The target is a DUF3781 domain-containing protein from Flavobacteriales, or possibly one domain of it.

Target sequence: MKNYKKELIDKIGYTELVYGRIKKKLTLDFTNDKIEELILAIISETDEHDFIKTGKNIYITDNIRNIRLTINSYTNRIITADKLNKIKNAKNKQIS

The binder is a nanobody, numbered sequentially along its chain rather than by an antibody scheme.

Starting sequence: QVQLQESGGGLVQPGGSLRLSCTASESILLAKSMGWYRQISGKERELVARIRISSNSTDYSDSVKGRFTITRDNTKNTVYLQMNSLKRGDTAVYYCNAQGFRSRKLVDIWGQGTQVTVSS

Predicted starting complex, target first:
């Protein structure tokens, strides 16, 4: 297999706790299934060469959705998801 | 189940314009992409325009480039197809499509379609 993204889509795992963490951090009122659909959409649309590996972690950034995913590369489990800083939506910062 | 509802079709003269709308029953941020296909009578359904949600990158069929524009409004869960300089060959049923994941498999979700008829 030459495409880690495809492997990740097939094998990404969720602990029970991570759904609540993601809903809270992203301020989402989604079912667990919708959380998974969102995560897979982000992974699928991000070019694999834009994945950032740091230690055991992989970071996948979606600027349009304003979300960064953190995934453990050894277990393929999602650790968390975070909103990006408002600077990537910089129009609001430039109003003065 | 996500549902897609098209509107904005109708009868228009050659050279005219129409704007199609497709409203999703849930956030379009859940989708990988959204788009428009059309089916000309007696032919297979074909891509017209697609927008990728993560990048806003768009694809158009060659037959509509420069005339049609796809846009989206996340707050209304809606995608639009602005259709300018319409030709008789654009007569078709236009279908909204959303592509996203269910049970880890990429699937297509379709609207019921809206008729566009270009005729004098």
């Amino acid at each position: 297999m030459k495409n880690y993204k495809k492997e990740l889509i097939d094998k990404i795992g969720y602990t029970e706790l991570v759904y609540g963490r993601i809903k809270k951090k992203l301020t989402l009122d989604f079912t667990n299934d919708k959380i998974e659909e969102l995560i897979l959409a982000i992974i699928s649309e991000t070019d694999e060469h834009d994945f950032i590996k740091t230690g055991k972690n992989i970071y996948i950034t979606d600027n349009i959705r304003n979300i960064r995913l953190t995934i453990n590369s050894y277990t393929n489990r999602i650790i968390t998801a975070d909103k990006l800083n408002k600077i990537k939506n910089a129009k609001n910062k430039q109003i003065s | 189940q996500v549902q897609l509802q098209e509107s904005g079709g109708g009868l228009v003269q050659p050279g005219g314009s129409l704007r199609l709308s497709c409203t999703a029953s849930e956030s379009i941020l859940l989708a990988k992409s959204m788009g428009w296909y059309r089916q000309i009578s007696g032919k297979e359904r074909e891509l017209v325009a697609r927008i990728r949600i993560s990048s806003n990158s768009t694809d158009y069929s060659d037959s509509v480039k420069g005339r049609f524009t796809i846009t989206r409004d996340n707050t209304k869960n809606t995608v639009y197809l602005q259709m300018n300089s319409l030709k008789r060959g654009d007569t078709a049923v236009y279908y909204c499509n959303a592509q996203g994941f269910r049970s880890r498999k990429l699937v297509d979700i379709w609207g019921q379609g809206t008729q566009v008829t270009v005729s004098s």

The site on the target spans helical residues 8–11, Lys34, Glu37, Leu38, Leu40, Ala41, Ser44 and Glu45, the strand residue Asp62, and the loop residues Ile12, Tyr14, Leu28, Phe30, Ile64 and Arg65. Each design alters the parent sequence, the best one so far. All structures and binding effects are computed estimates that only experiments could confirm.

## Design 1

With Leu29Val + Ser54Glu, predicted engagement of the target wanes sharply. No reliable pose emerges. In the parent, Leu29 in CDR1 hydrogen-bonds through the backbone to target Arg65, while Ser54 in CDR2 rests against target Glu45 and bonds to Asp62 and Arg65. A glutamate beside those two acids may be repelled.

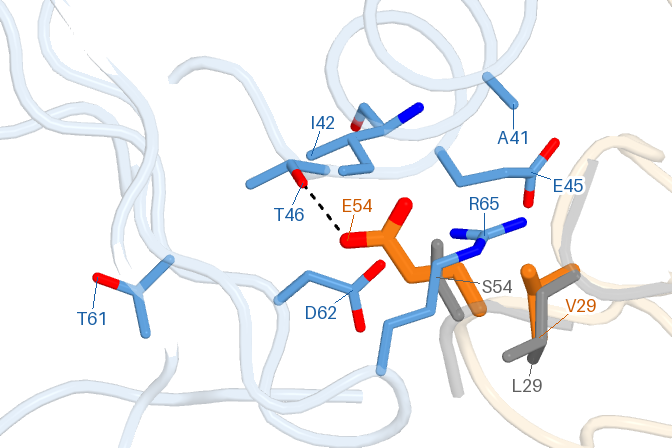
Ser54Glu and Leu29Val near target Glu45, Asp62 and Arg65, with old side chains gray, new ones orange and target residues blue. Here and below, any dashes link polar atoms that lie close in one sampled model; the discussion ignores those that don't recur across predictions.

## Design 2

With Glu26Ile + Lys32Glu + Ile53Val, the modelled binder appears to bind far less tightly. Its placement is uncertain. Isoleucine cannot keep Glu26's salt bridge to target Lys34, and valine shortens a side chain lying against target Arg65. Lys32 contacts target Ser44 and Glu45, so reversing its charge plausibly brings repulsion.

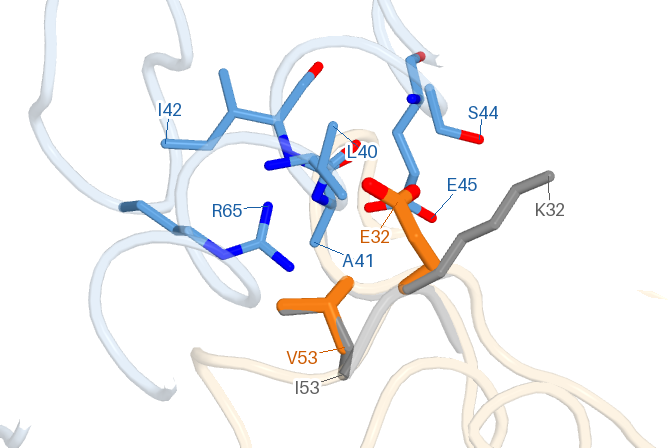
Lys32Glu and Ile53Val, laid onto the earlier design's pose, near target Ser44, Glu45 and Arg65.

## Design 3

With Ser55Asp + Phe101Trp in place, computed engagement is much worse than the parent's. The model finds no dependable arrangement. Phe101 in CDR3 sits against target Ile9, Leu40, Ala41 and Ser44, a largely nonpolar patch where tryptophan may be too bulky. Ser55 only grazes target Ile64, but the added acid could also hurt.

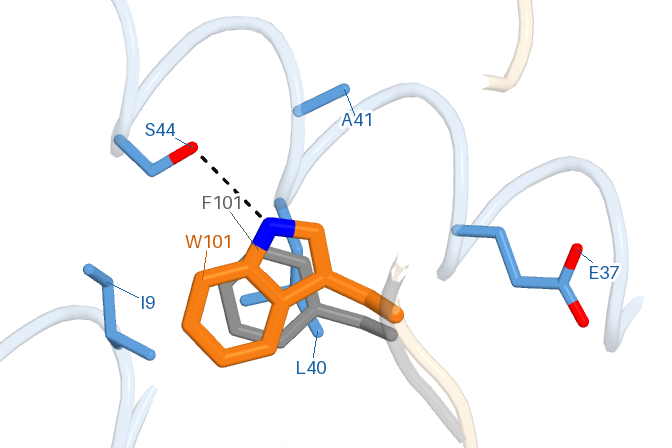
Phe101Trp among target Ile9, Leu40, Ala41 and Ser44.

## Design 4

By the model's reckoning, Lys32Arg + Gly100Lys is a stronger binder than the parent. Arg32 stays against target Glu45, though without the bond to Ser44. Lys100 forms a salt bridge with target Glu37, where glycine had no steady contact, and binder Arg52 gains one with Glu45. Better charge pairing may explain the gain. This becomes the parent sequence.

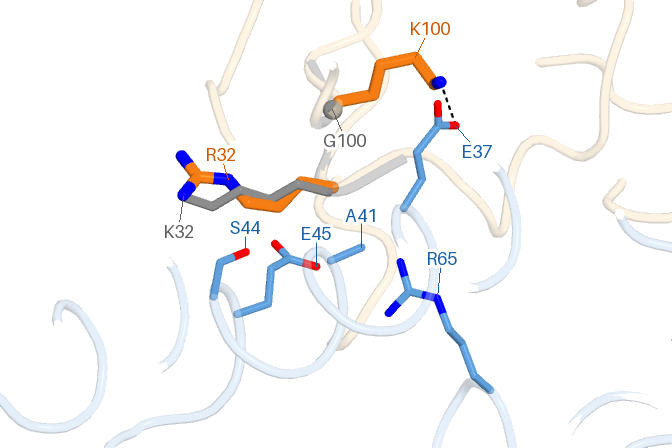
Lys32Arg and Gly100Lys near target Glu37, Ser44 and Glu45.

## Design 5

Predicted engagement falls steeply with Ser55Val + Arg104Asn. Arg104 in CDR3 hydrogen-bonds to the backbone of target Ile9 and Ile12 and lies against Asp10, Ile12 and Leu40. The shorter asparagine keeps only the Ile9 bond and Leu40 contact. Val55 remains peripheral, so lost reach at 104 is the likelier cause, and binder Asn56's new contact with target Ile64 does not compensate.

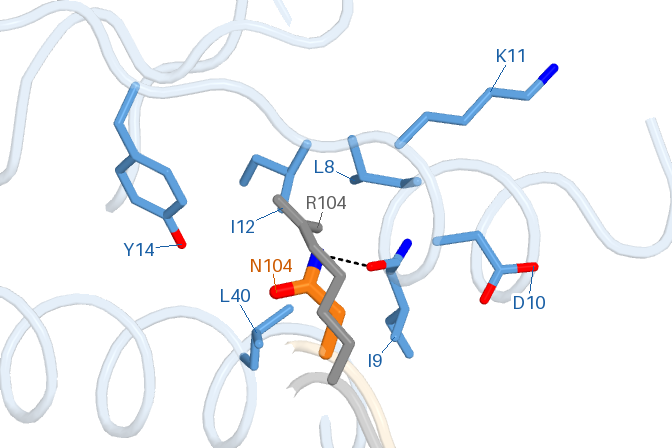
Arg104Asn beside target Ile9, Asp10, Ile12 and Leu40.

## Design 6

With Leu29Val + Arg32Glu, binding is expected to be far looser. Val29 preserves the backbone bond to target Arg65. Glu32 gains a hydrogen bond to target Ser44 but puts negative charge beside Glu45, and binder Arg104 loses contact with target Asp10. Repulsion probably outweighs the new bond, although valine may contribute.

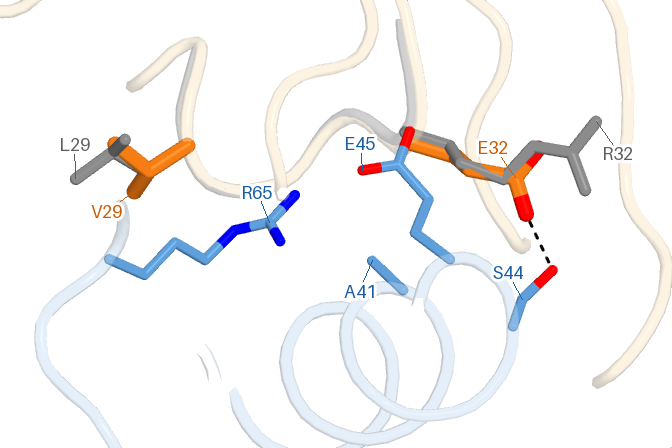
Arg32Glu and Leu29Val near target Ser44, Glu45 and Arg65.

## Design 7

Leu30Ile + Asn56Arg + Arg104Gln engages the target much worse than the parent in the model. Ile30 retains target Phe30 but loses Lys34 and Leu38, while Arg56 settles against target Ile64. Gln104 bonds to the backbone of target Ile9 and Asp10, giving up the Ile12 bond and arginine's packing. Thinner contact in both CDR1 and CDR3 may be responsible.

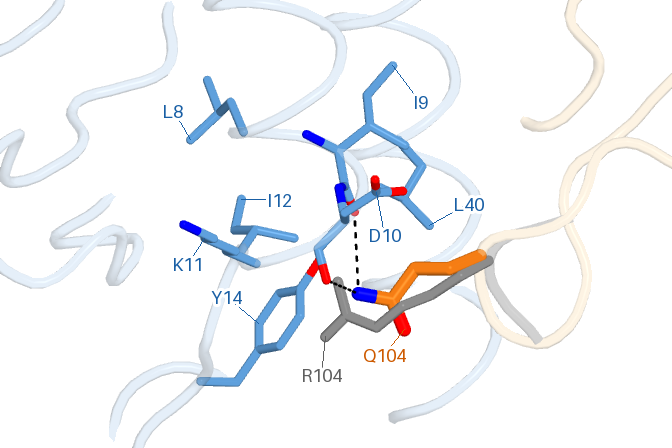
Arg104Gln beside target Ile9, Asp10, Ile12 and Leu40.

## Design 8

The model rates Glu26Trp + Arg104Phe a far weaker binder. It cannot place this design with confidence. Tryptophan removes an acid close to target Glu37, which might seem helpful, but adds considerable bulk. Phenylalanine cannot donate Arg104's hydrogen bonds to the target backbone.

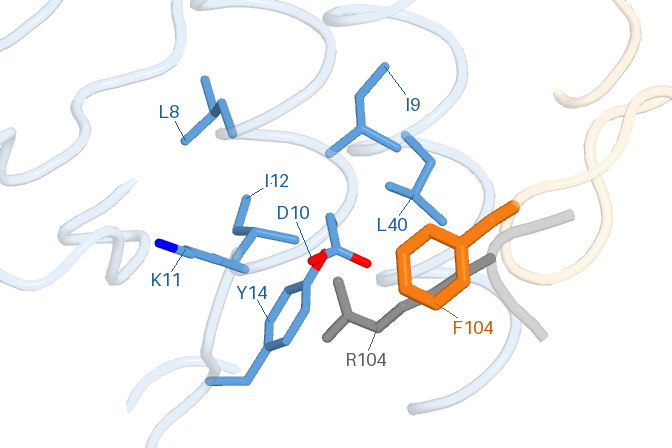
Arg104Phe near target Ile9, Asp10, Ile12 and Leu40.

## Design 9

Predicted engagement intensifies with Ala31Phe + Ser54Gly. Phe31 keeps alanine's backbone bond to target Arg65, with no evident new contact for its ring. Gly54 trades serine's bonds to target Asp62 and Arg65 for a backbone bond to Glu45, and binder Arg32 now bonds to target Ser44. Glycine may let CDR2 sit closer, though neither substitution is tested alone. Both enter the parent sequence.

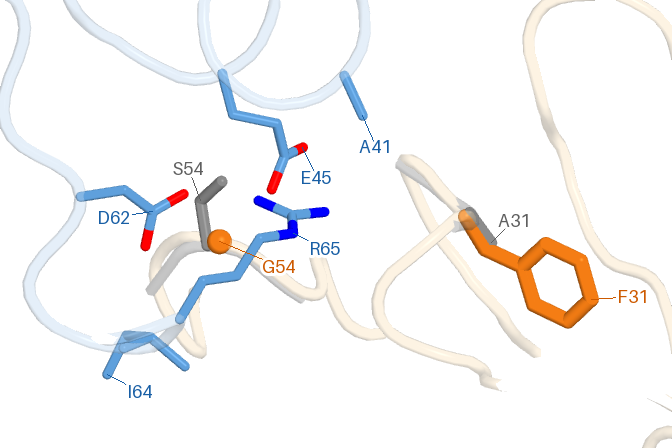
Ser54Gly and Ala31Phe near target Glu45, Asp62 and Arg65.

## Design 10

With Leu30Ala + Ser55Thr + Ser57Pro, the modelled binder appears to bind about as tightly as the parent. Ala30 exchanges target Phe30 for Glu37, keeping Lys34 and Leu38, while binder Ser27 and Leu29 take over contact with Phe30. Thr55 adds a backbone bond to target Glu45, Pro57 makes no steady contact, and Arg32 loses its bond to target Ser44. Gains and losses seem to cancel, and the parent stays.

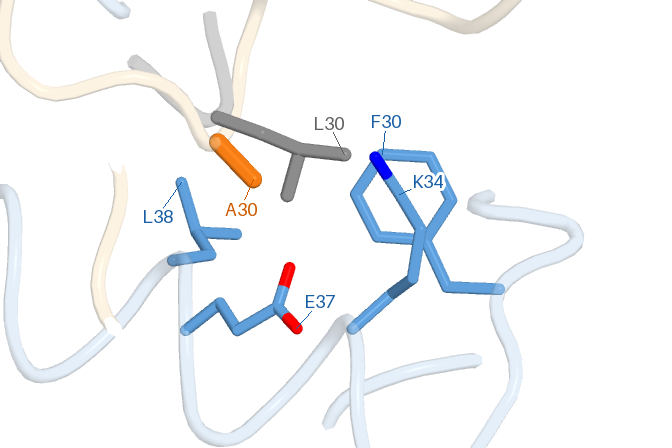
Leu30Ala among target Phe30, Lys34, Glu37 and Leu38.

## Design 11

With Leu29Ala + Gly54Leu in place, computed engagement is far below the parent's. Ala29 keeps the backbone bond to target Arg65 but no longer packs against it. Leu54 replaces glycine's bond to target Glu45 with a greasy side chain against Glu45 and Asp62, a poor chemical match. Binder Arg104 also loses contact with target Asp10 and Leu40.

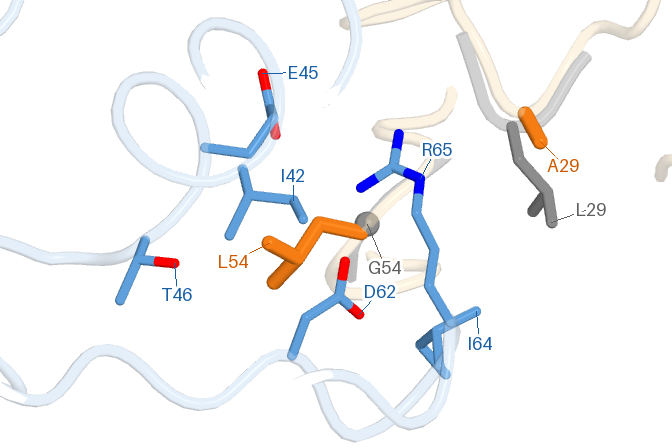
Gly54Leu and Leu29Ala near target Glu45, Asp62 and Arg65.

## Design 12

By the model's reckoning, Arg32Ala + Arg104His is a weaker binder. Ala32 still touches target Glu45 but cannot bond to Ser44. His104 holds the target's Ile9 backbone and Leu40 while losing Asp10 and Ile12. Both substitutions sacrifice length and charge, so either could explain the decline.

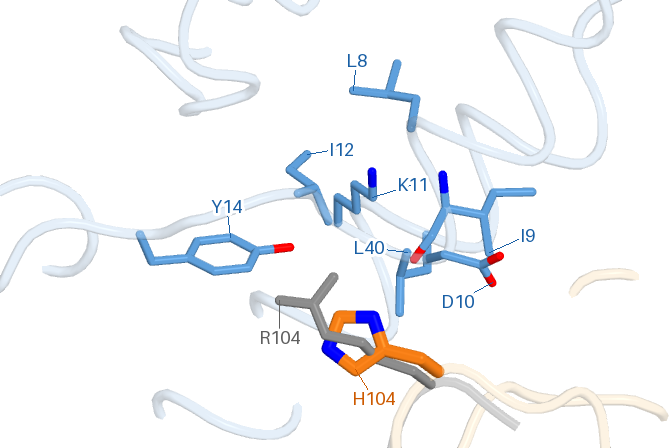
Arg104His beside target Ile9, Asp10, Ile12 and Leu40.

## Design 13

Predicted engagement drops markedly with Ser27Thr + Arg32Phe + Arg104Thr. Thr27, like serine, just brushes target Phe30. Phe32 lies against target Ser44 and Glu45 with no hydrogen bond or complementary charge. Thr104 only skims target Ile9, Asp10 and Leu40, apparently too short to make arginine's backbone bonds.

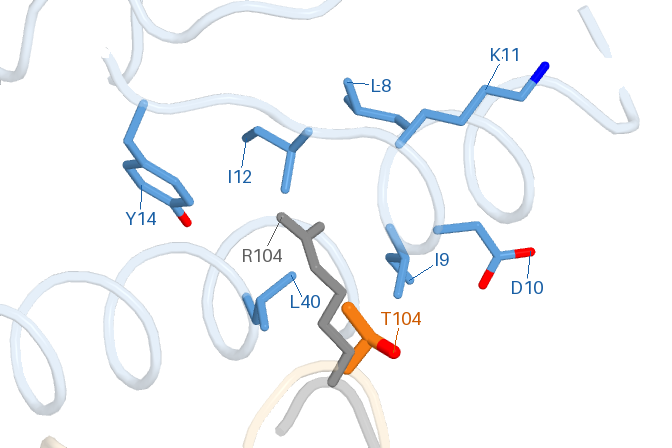
Arg104Thr near target Ile9, Asp10, Ile12 and Leu40.

## Design 14

With Gln99Lys + Lys100Gly, binding is expected to be about as tight as before. The salt bridge to target Glu37 disappears, and neither CDR3 position makes steady contact. That bridge thus seems dispensable, at least when a positive charge remains next door. The parent is retained.

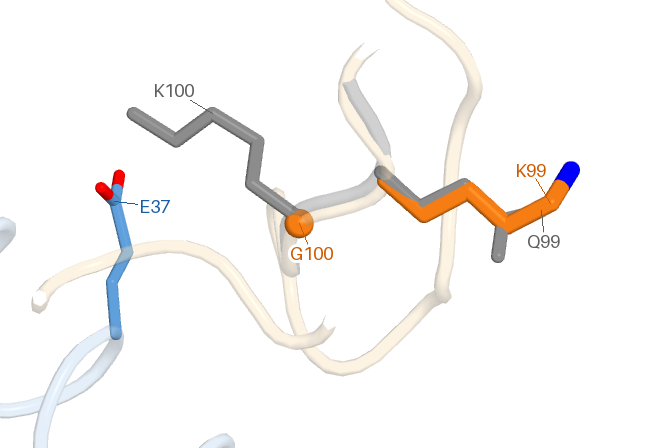
Lys100Gly and Gln99Lys with target Glu37.

## Design 15

Ser27Ala + Gly54Ala engages the target far worse than the parent in the model. Ala27 loses only a faint touch on target Phe30. Ala54 rests against target Glu45 without glycine's backbone bond, and binder Arg32 loses its bond to target Ser44. Even a methyl group at 54 may disturb the fit.

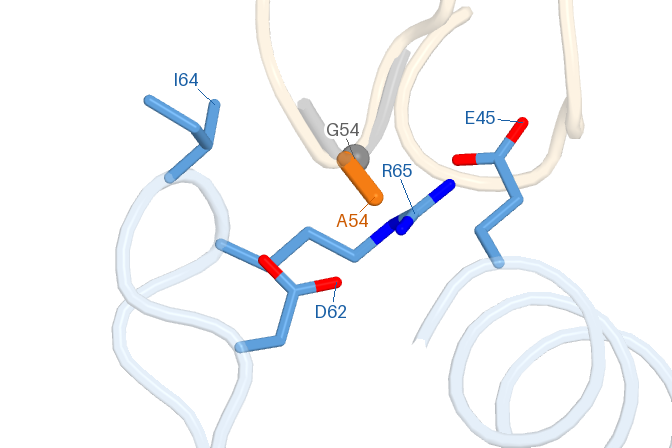
Gly54Ala near target Glu45, Asp62 and Arg65.

## Design 16

The model rates Leu30Ala + Arg52Gly + Ser103Asn a stronger binder. Ala30 again contacts target Lys34, Glu37 and Leu38, while binder Ser27 and Leu29 pack against target Phe30. Gly52 surrenders the salt bridge to target Glu45, Arg32 gains packing on target Ser44, and Asn103 makes no steady contact. Smaller side chains may let the loops settle, but Leu30Ala also appears in the neutral design 10, so credit is uncertain. All three join the parent sequence.

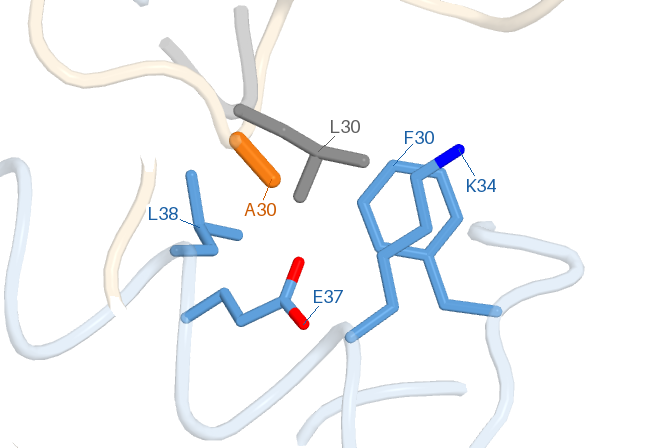
Leu30Ala beside target Phe30, Lys34, Glu37 and Leu38.

## Design 17

Predicted engagement wanes sharply with Ile53Met + Phe101Gly + Arg104Phe. No trustworthy pose is found. Methionine reshapes the side chain against target Arg65, glycine removes the ring covering target Leu40, Ala41 and Ser44, and phenylalanine lacks arginine's hydrogen-bond donors. Losing both CDR3 anchors together is a plausible cause.

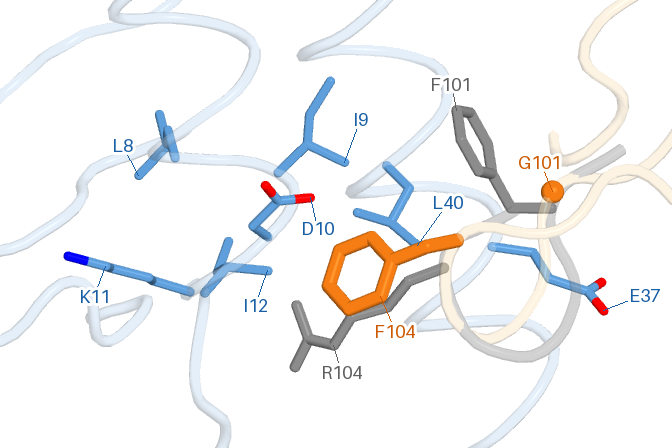
Arg104Phe and Phe101Gly near target Ile9, Ile12 and Leu40.

## Design 18

With Glu26Asp + Gly54Glu, the modelled binder appears to bind much less tightly. Its position is unresolved. Aspartate may be too short for the salt bridge to target Lys34, while Glu54 brings bulk and negative charge to the spot where glycine's backbone bonds to target Glu45.

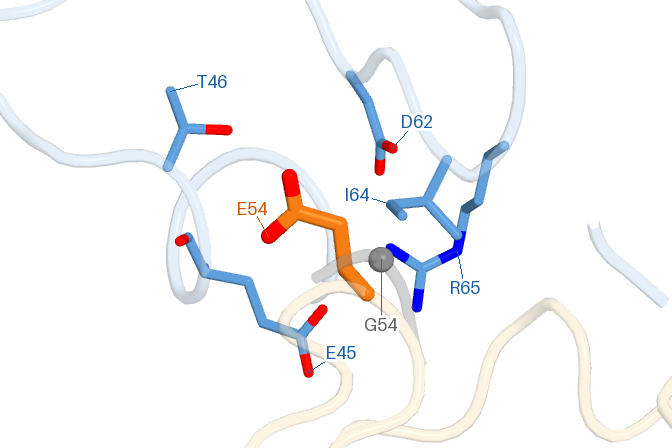
Gly54Glu near target Glu45, Asp62 and Arg65.

## Design 19

With Ala30Phe + Ile53Pro in place, computed engagement is worse than the parent's. The binder's new ring contacts target Phe30, Lys34 and Leu38, but binder Ser27 and Leu29 lose their packing, and Lys100 ends up near the like-charged target Lys34. Proline, which has no amide hydrogen, loses Ile53's backbone bond to target Glu45 and only grazes Arg65. Either disruption could account for the decline.

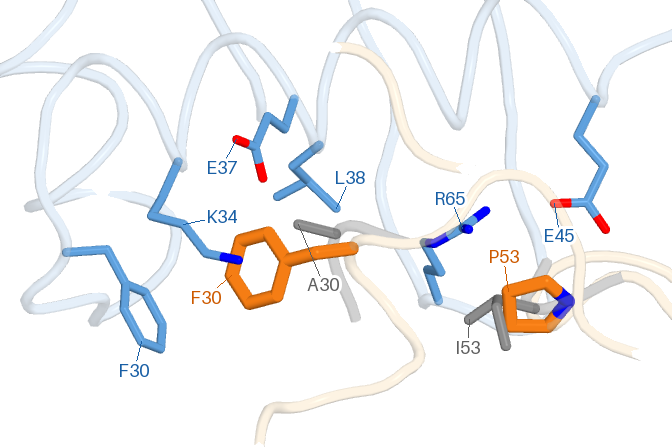
Ala30Phe and Ile53Pro near target Phe30, Lys34, Leu38, Glu45 and Arg65.

## What this target wants

Design 16 is the best overall, with a confidently modelled interface and far better predicted binding than the start. It carries Leu30Ala + Ala31Phe + Lys32Arg + Arg52Gly + Ser54Gly + Gly100Lys + Ser103Asn.

Final sequence: QVQLQESGGGLVQPGGSLRLSCTASESILAFRSMGWYRQISGKERELVARIGIGSNSTDYSDSVKGRFTITRDNTKNTVYLQMNSLKRGDTAVYYCNAQKFRNRKLVDIWGQGTQVTVSS

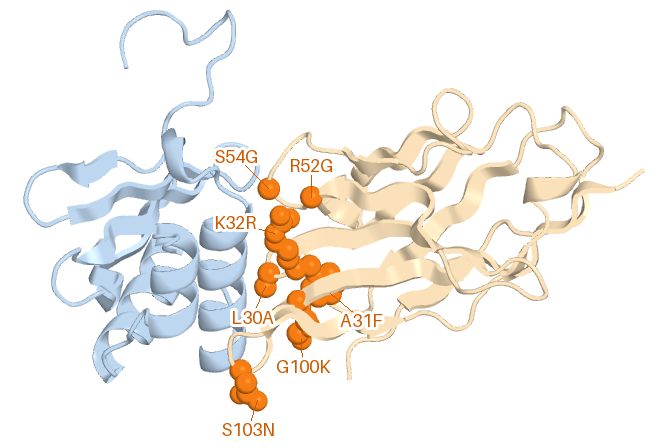
The final complex, with the target pale blue, the binder pale orange and side chains that differ from the start as orange spheres.

Because substitutions always come in groups, preferences at single positions are inferences. In CDR3, the predictions favor Arg104, long enough to bond to the backbone of target Ile9 and Ile12, and Phe101 on the patch around target Leu40 and Ala41. Every design replacing either fares worse. Lys100 pairs with target Glu37 but seems less essential.

Around target Glu45, the predictions favor a positive Arg32 and a closely fitting CDR2, with Ile53, Gly54 and Ser55 all bonding to that acid through their backbone. In the rest of CDR1, they favor Glu26 opposite target Lys34, Leu29 against target Phe30 and Arg65, and backbone bonds to Arg65 from positions 29 and 31. A small residue at 30 seems to leave its neighbors room to pack.

The changes to avoid, on these predictions, are acids at 32 or 54, restoring a side chain at 54, proline at 53, shortening Leu29, resizing Phe101 and giving up the reach and hydrogen bonds of Arg104.